# Side-chain changes in a minibinder against a DUF6922 domain-containing protein

The target was a bacterial DUF6922 domain-containing protein.

Target sequence: MAKIPKEWHQYFWEVDPQKVDTQKHAFYVLGRVLEFGDREAVRSARKIYGDRQIKELLLSTYSRGLSNQTIRRWQKVLKLKPEECKKIFSVRSKNPTWNY

Starting binder: MSESIAEKLKKIDRLFEEVVLNGDDRTRQIVLFLSRILRKVRKRYGADSEVYIAFLELLEEILKKKNISDEEFEKLLEEIDKLLQ

Predicted structure:
């Protein structure tokens, strides 16, 4: 078990953060921190999860919960190929109102 | 309708937490998406609107499922689009 750091609790409002496990709930935690975390939270999450797992998050249906800004930021940081970028957007909602 | 909006929201909060803690990954992904949409729908239509109330009914229905398929999620997206036209 690894509980999420207390500094991250502010990013989780639909669940008691003390019940959240960094491994069992990894994509939920990582997605929320990448979307809402400050610079230190994001740096810490990158160190804990690694770039490979962030890429897996972007390619999963969990990316539906991330803003276009966050997706584009991590496409750039991870230097993803155009084919990978197209795949990420293919798993997201096609409705422009929700895909922002 | 016998249930107040506040009572409905408390149910939805408990359902969100259950999905986060005990749902499979496919179902858990819905929480990230729906929490973004819920906030936007409330802001755009107002907390007393028929649209917001109908949206809360859709949320309760879908969140009660322990394991939601991709097909069920796509149906939910279609229902949300119809509701918010």
């Amino acid at each position: 078990m690894a509980k999420i750091p207390k500094e991250w609790h502010q990013y989780f409002w639909e669940v008691d953060p003390q019940k959240v496990d960094t491994q069992k709930h990894a994509f939920y935690v990582l997605g929320r921190v990448l979307e809402f975390g400050d610079r230190e939270a994001v740096r810490s999450a990158r160190k804990i999860y690694g770039d490979r797992q962030i890429k897996e998050l972007l390619l999963s249906t969990y990316s539906r919960g991330l803003s276009n800004q966050t997706i584009r930021r991590w496409q750039k940081v991870l230097k993803l190929k155009p084919e990978e970028c197209k795949k990420i957007f293919s798993v997201r909602s096609k409705n422009p109102t929700w895909n922002y | 309708m016998s249930e107040s909006i506040a009572e409905k929201l408390k149910k939805i909060d408990r359902l969100f937490e259950e999905v986060v803690l005990n749902g499979d990954d496919r179902t858990r992904q819905i929480v990230l998406f729906l929490s973004r949409i819920l906030r936007k729908v409330r802001k755009r239509y107002g907390a007393d609107s028929e649209v917001y109330i109908a949206f809360l009914e859709l949320l309760e229905e879908i969140l009660k499922k322990k394991n939601i398929s991709d097909e069920e999620f796509e149906k939910l997206l279609e229902e949300i689009d119809k509701l918010l036209q």

All structures and effects on binding came from computational prediction, and none was measured.

## p.Arg28Asp and p.Ile37Val

The binder carrying p.Arg28Asp and p.Ile37Val was predicted to bind far worse than the starting design. In its helix 2, Arg28 had rested against target Tyr28 and Tyr62, and Ile37 against target Trp98. Shorter side chains may have covered these rings poorly, but the variant could not be placed reliably.

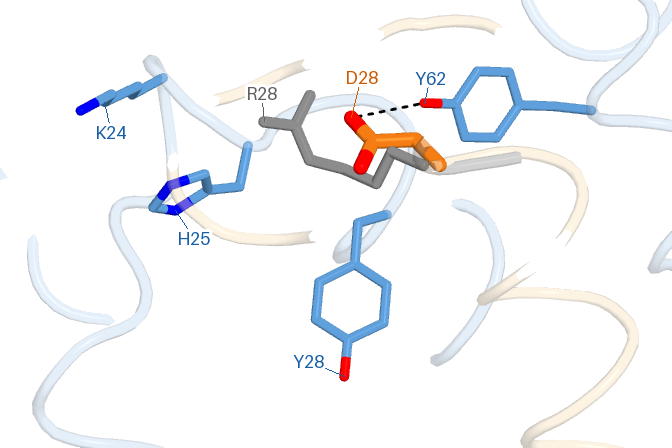
The p.Arg28Asp change, old side chain gray and new orange, with target Tyr28 and Tyr62 in blue. Here and below, any dashes link polar atoms that lie close in one sampled model; the discussion ignores those that don't recur across predictions.

## p.Glu17Asp and p.Leu77Met

Pairing p.Glu17Asp with p.Leu77Met also made predicted binding much worse. Binder Glu17, in helix 1, had touched target Val15 and hydrogen-bonded to the Asp16 backbone, while binder Leu77, in helix 4, had grazed target Ser93. With no trustworthy pose, neither change could be singled out.

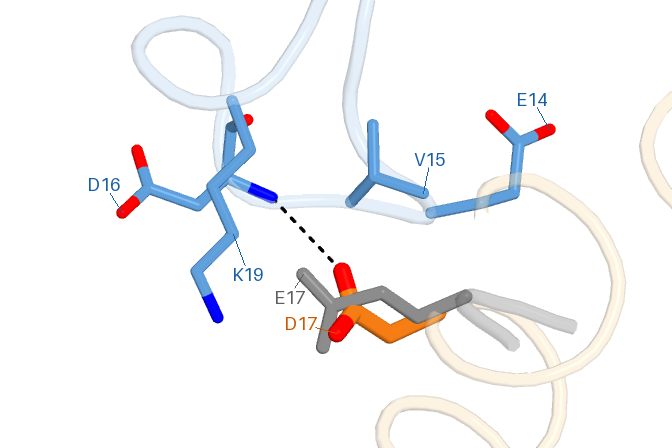
The p.Glu17Asp change beside target Val15 and Asp16.

## p.Arg36Gln

With p.Arg36Gln, the design was predicted to bind about as well as the start, which remained the running best. The helix 2 arginine had hydrogen-bonded to the backbone of target Arg64 and Trp98. Glutamine instead met target Trp13 and bonded to the Gly65 backbone, while binder Ser35 gained bonds to target Trp13 and Glu14, apparently offsetting the losses.

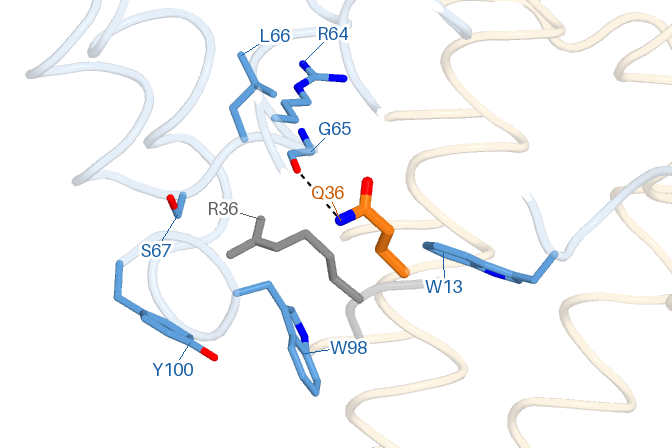
The p.Arg36Gln change among target Trp13, Arg64, Gly65 and Trp98.

## p.Glu17Gln and p.Arg26Ala

The variant with p.Glu17Gln and p.Arg26Ala was predicted to bind far better and became the running best. Binder Gln17 stayed against target Val15, and Ala26 brushed target Tyr62 and Arg64, where arginine had made no lasting contact. Nearby in helix 2, Gln29 gained hydrogen bonds to the backbone of target Tyr28 and Tyr62.

Removing a negative charge near target Asp16, or a positive one near target Arg64, may have eased repulsion. Their contributions were not separated.

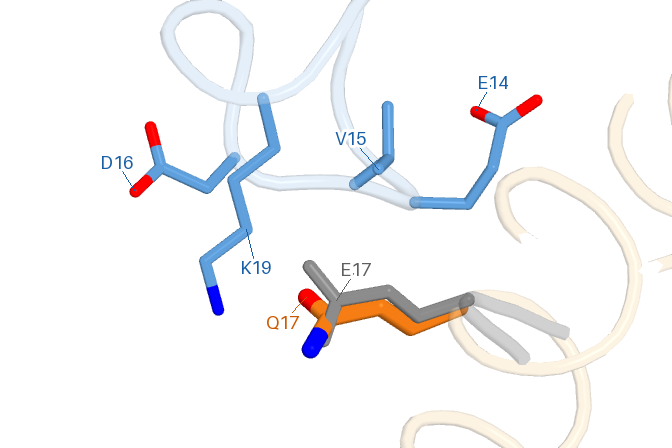
The p.Glu17Gln change beside target Val15 and Asp16.

## p.Ala26Ile and p.Arg36Lys

Adding p.Ala26Ile and p.Arg36Lys gave far worse predicted binding than the running best. The binder shifted, and its Ile26 found no stable partner. Its Arg36 had engaged target Phe36, Ser67 and the Gly65 backbone, whereas lysine lay against target Tyr100. Either the branched bulk or the missing guanidinium group could have been responsible.

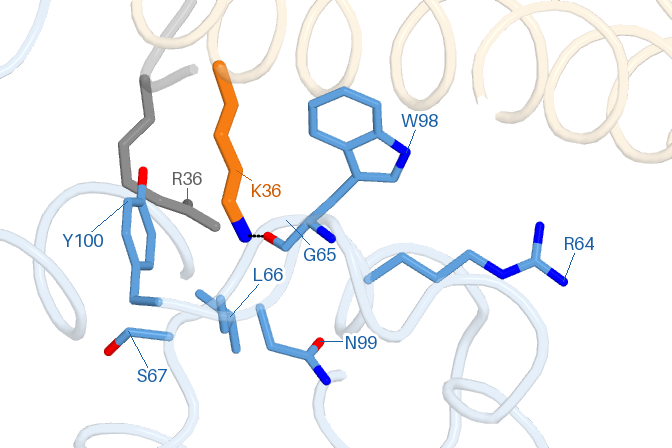
The p.Arg36Lys change with target Gly65, Ser67 and Tyr100.

## p.Ile37Met and p.Asp81Lys

Together, p.Ile37Met and p.Asp81Lys produced a variant predicted to bind worse. Methionine kept isoleucine's contact with target Tyr100 and added Thr97, while binder position 81, in helix 4, moved from target Asn95 to Pro96. Binder Gln29 lost its bonds to the target backbone, suggesting that the effects spread along the interface.

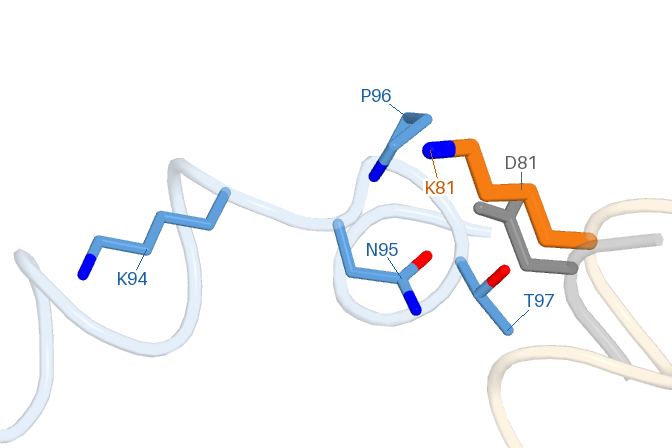
The p.Asp81Lys change near target Asn95 and Pro96.

## p.Leu21Gln, p.Phe33Val and p.Asp81Gln

Predicted binding was far worse with p.Leu21Gln, p.Phe33Val and p.Asp81Gln. Binder position 21, in helix 1, kept target Lys19 but lost Val15. Binder Phe33 had covered target Thr97 and Trp98, whereas valine met Arg64. Lost hydrophobic packing plausibly outweighed a new hydrogen bond from binder Gln81 to target Asn95.

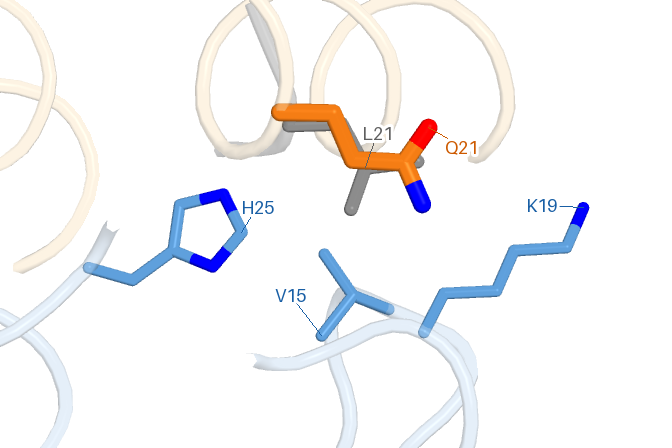
The p.Leu21Gln change beside target Val15 and Lys19.

## p.Asp81Ser

On its own, p.Asp81Ser left predicted binding essentially unchanged and was not kept. Aspartate had leaned on target Asn95, and serine only skimmed Asn95, Pro96 and Thr97. Neither the charge nor that packing seemed essential.

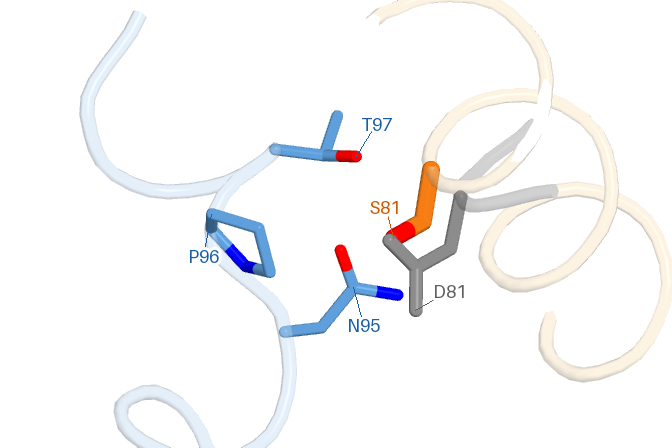
The p.Asp81Ser change near target Asn95, Pro96 and Thr97.

## p.Arg28Glu and p.Ile37Phe

The design bearing p.Arg28Glu and p.Ile37Phe was predicted to bind far worse, with no dependable pose. In the running best, Arg28 lay against target His25 and Tyr28, and Ile37 against target Tyr100. An acid would lack arginine's attraction to aromatic faces, but both acidic replacements came with a change at binder position 37, leaving the cause open.

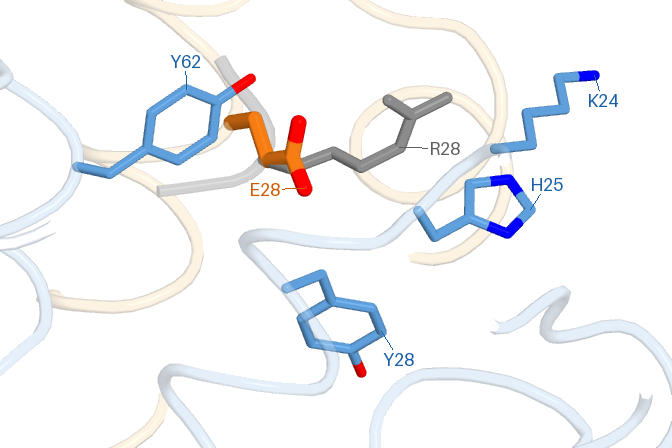
The p.Arg28Glu change with target His25 and Tyr28.

## p.Phe16Tyr, p.Leu21Ile and p.Tyr45Phe

Combining p.Phe16Tyr, p.Leu21Ile and p.Tyr45Phe sharply worsened predicted binding. In helix 1, Tyr16 still met target Glu14, and Ile21 still met target Val15 and Lys19. Binder position 45 lost its faint contact with target Tyr100, and binder Gln29 its bonds to the target backbone. The local differences did not explain so large a drop.

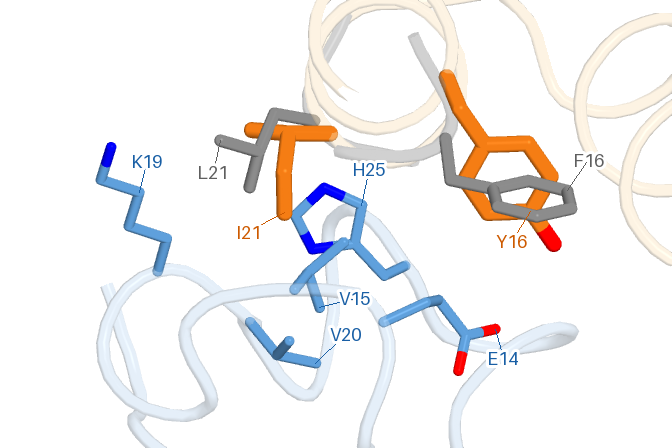
The p.Leu21Ile and p.Phe16Tyr changes with target Glu14, Val15 and Lys19.

## p.Leu77Trp

The p.Leu77Trp variant was predicted to bind far worse. In the running best, leucine sat against target Trp98, with its backbone hydrogen-bonded to target Asn95. Tryptophan held neither contact and the binder moved, suggesting that the large ring did not fit there.

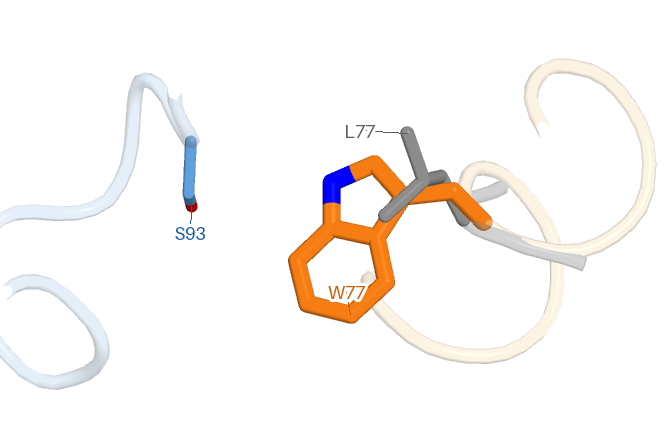
The p.Leu77Trp change near target Ser93, with the old binder laid onto the new pose.

## p.Gln29His and p.Phe73Tyr

With p.Gln29His and p.Phe73Tyr, modelled binding became much worse. In an altered pose, histidine bonded to the backbone of target Gly65 instead of Tyr28 and Tyr62. Binder Tyr73, in helix 4, kept target Arg64 but lost Trp98. Histidine's rigid ring or tyrosine's added hydroxyl may have upset the fit.

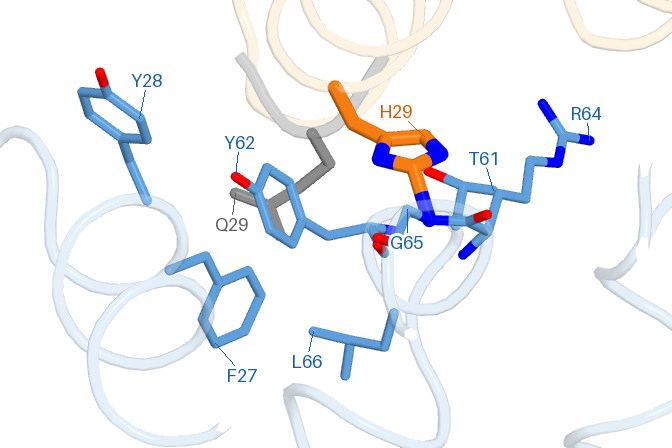
The p.Gln29His change among target Tyr28, Tyr62 and Gly65.

## p.Tyr45His

After p.Tyr45His, the design was predicted to bind better and became the running best. The helix 2 tyrosine had only grazed target Tyr100, whereas histidine hydrogen-bonded to it, and binder Val41 settled against the same residue. The smaller ring probably offered a polar atom at a more suitable distance.

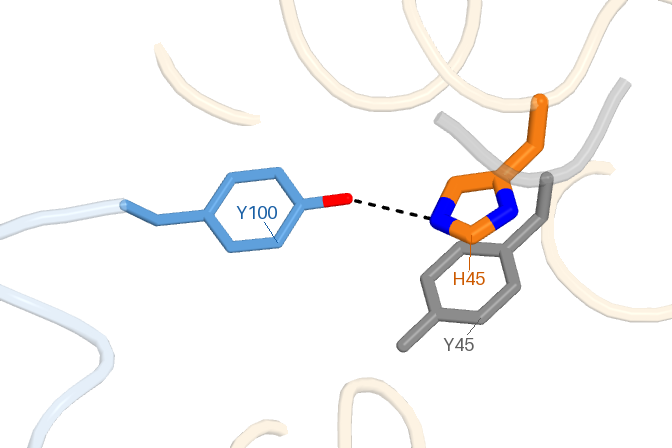
The p.Tyr45His change beside target Tyr100.

## p.Val20Ile, p.Arg39Val and p.Lys40Tyr

Introducing p.Val20Ile, p.Arg39Val and p.Lys40Tyr gave worse predicted binding than the new running best. Binder Ile20 added target Glu14 to its contacts, but Val39 no longer reached target Trp13. Binder Tyr40 touched target Tyr100 without lysine's bond to its backbone. Long, flexible side chains may have suited these two helix 2 sites better.

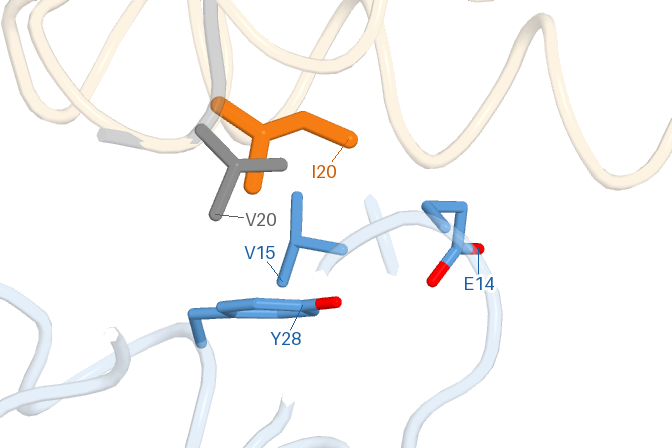
The p.Val20Ile change with target Glu14, Val15 and Tyr28.

## p.Phe16Asp

The single change p.Phe16Asp was predicted to make binding worse. Both side chains contacted target Glu14, but aspartate replaced a broad nonpolar surface with a negative charge beside another acid, a likely source of repulsion. Binder Gln17 also lost a bond to the target Asp16 backbone.

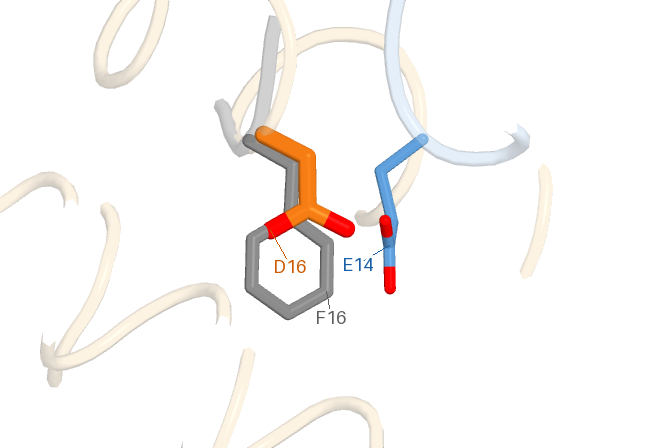
The p.Phe16Asp change beside target Glu14.

## p.Met1Ser, p.Glu3Met and p.Leu32Ala

The variant combining p.Met1Ser, p.Glu3Met and p.Leu32Ala was predicted to bind better, and all three changes were carried forward. Binder loop positions 1 and 3 made no persistent target contact before or after. In helix 2, Leu32 had touched target Tyr28, Gly31, Arg32 and Gly65; alanine kept Tyr28 and hydrogen-bonded through its own backbone to Arg32.

Binder Gln29 traded its earlier bonds for one to the target Phe27 backbone, so those bonds were evidently dispensable. Alanine may have let the helix settle more comfortably, although it was never tested alone.

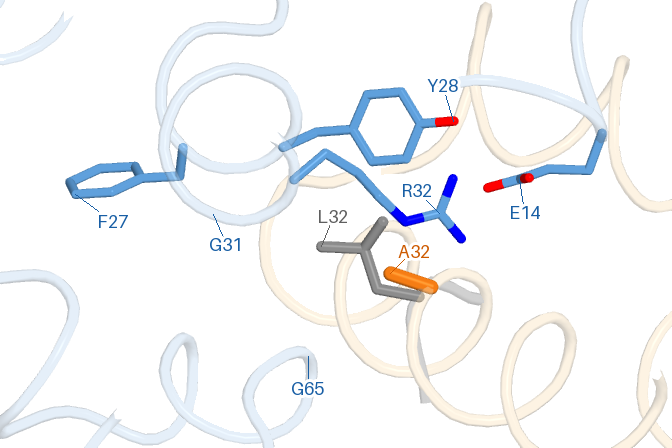
The p.Leu32Ala change among target Tyr28, Gly31, Arg32 and Gly65.

## p.Ala26Lys and p.Ser35Tyr

Predicted binding was far worse after p.Ala26Lys and p.Ser35Tyr. Binder Ala26 had nestled against target Tyr62, whereas lysine only brushed it and brought positive charge near target Arg64. Binder Tyr35 touched target Trp13 and Glu14 without serine's hydrogen bonds to them. Either difference could have contributed.

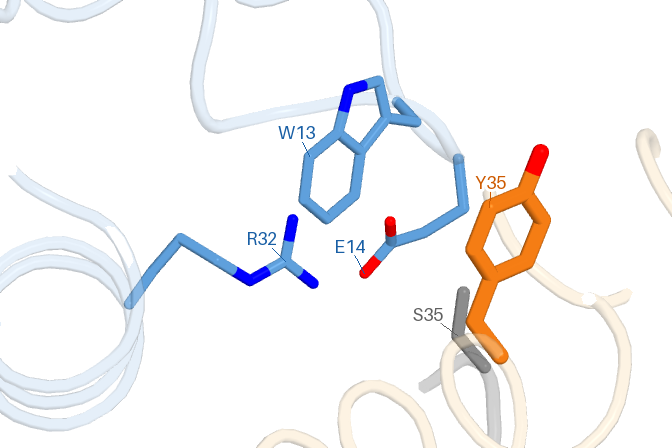
The p.Ser35Tyr change beside target Trp13 and Glu14.

## The resulting design and the target's preferences

The overall best carried p.Met1Ser, p.Glu3Met, p.Glu17Gln, p.Arg26Ala, p.Leu32Ala and p.Tyr45His. It was predicted to bind far better than the start, with a confidently modelled interface.

Final binder: SSMSIAEKLKKIDRLFQEVVLNGDDATRQIVAFLSRILRKVRKRHGADSEVYIAFLELLEEILKKKNISDEEFEKLLEEIDKLLQ

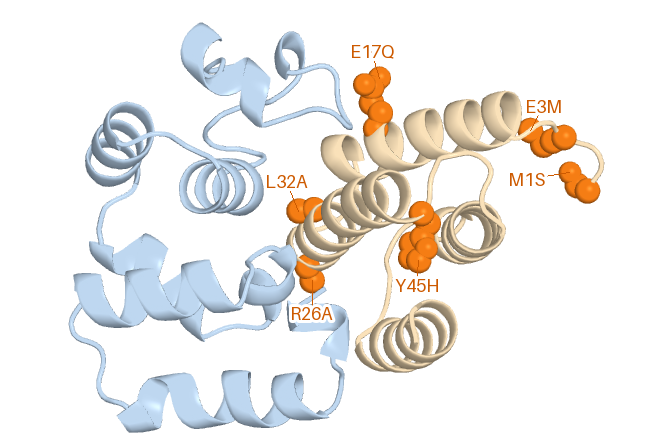
The final complex, target pale blue and binder pale orange, with side chains differing from the start as orange spheres.

In binder helix 1, the predictions favored nonpolar Phe16, Val20 and Leu21 and neutral Gln17 around target Glu14 and Val15. In helix 2, they favored small residues at 26 and 32, Arg28 against target aromatic rings, and hydrogen-bonding side chains at 29, 35 and 36. Hydrophobic binder residues Phe33, Phe73 and Leu77 surrounded target Trp98, while binder Ile37, Lys40, Val41 and His45 held target Tyr100. Of the retained changes, only the hydrogen-bonding histidine was tested alone.

The predictions tolerated glutamine at binder position 36 and serine at 81, but argued against aspartate at 16 and tryptophan at 77. Less certainly, because these changes came in combinations, they favored avoiding acids at 28, large side chains at 26 or 35, and a small one at 33.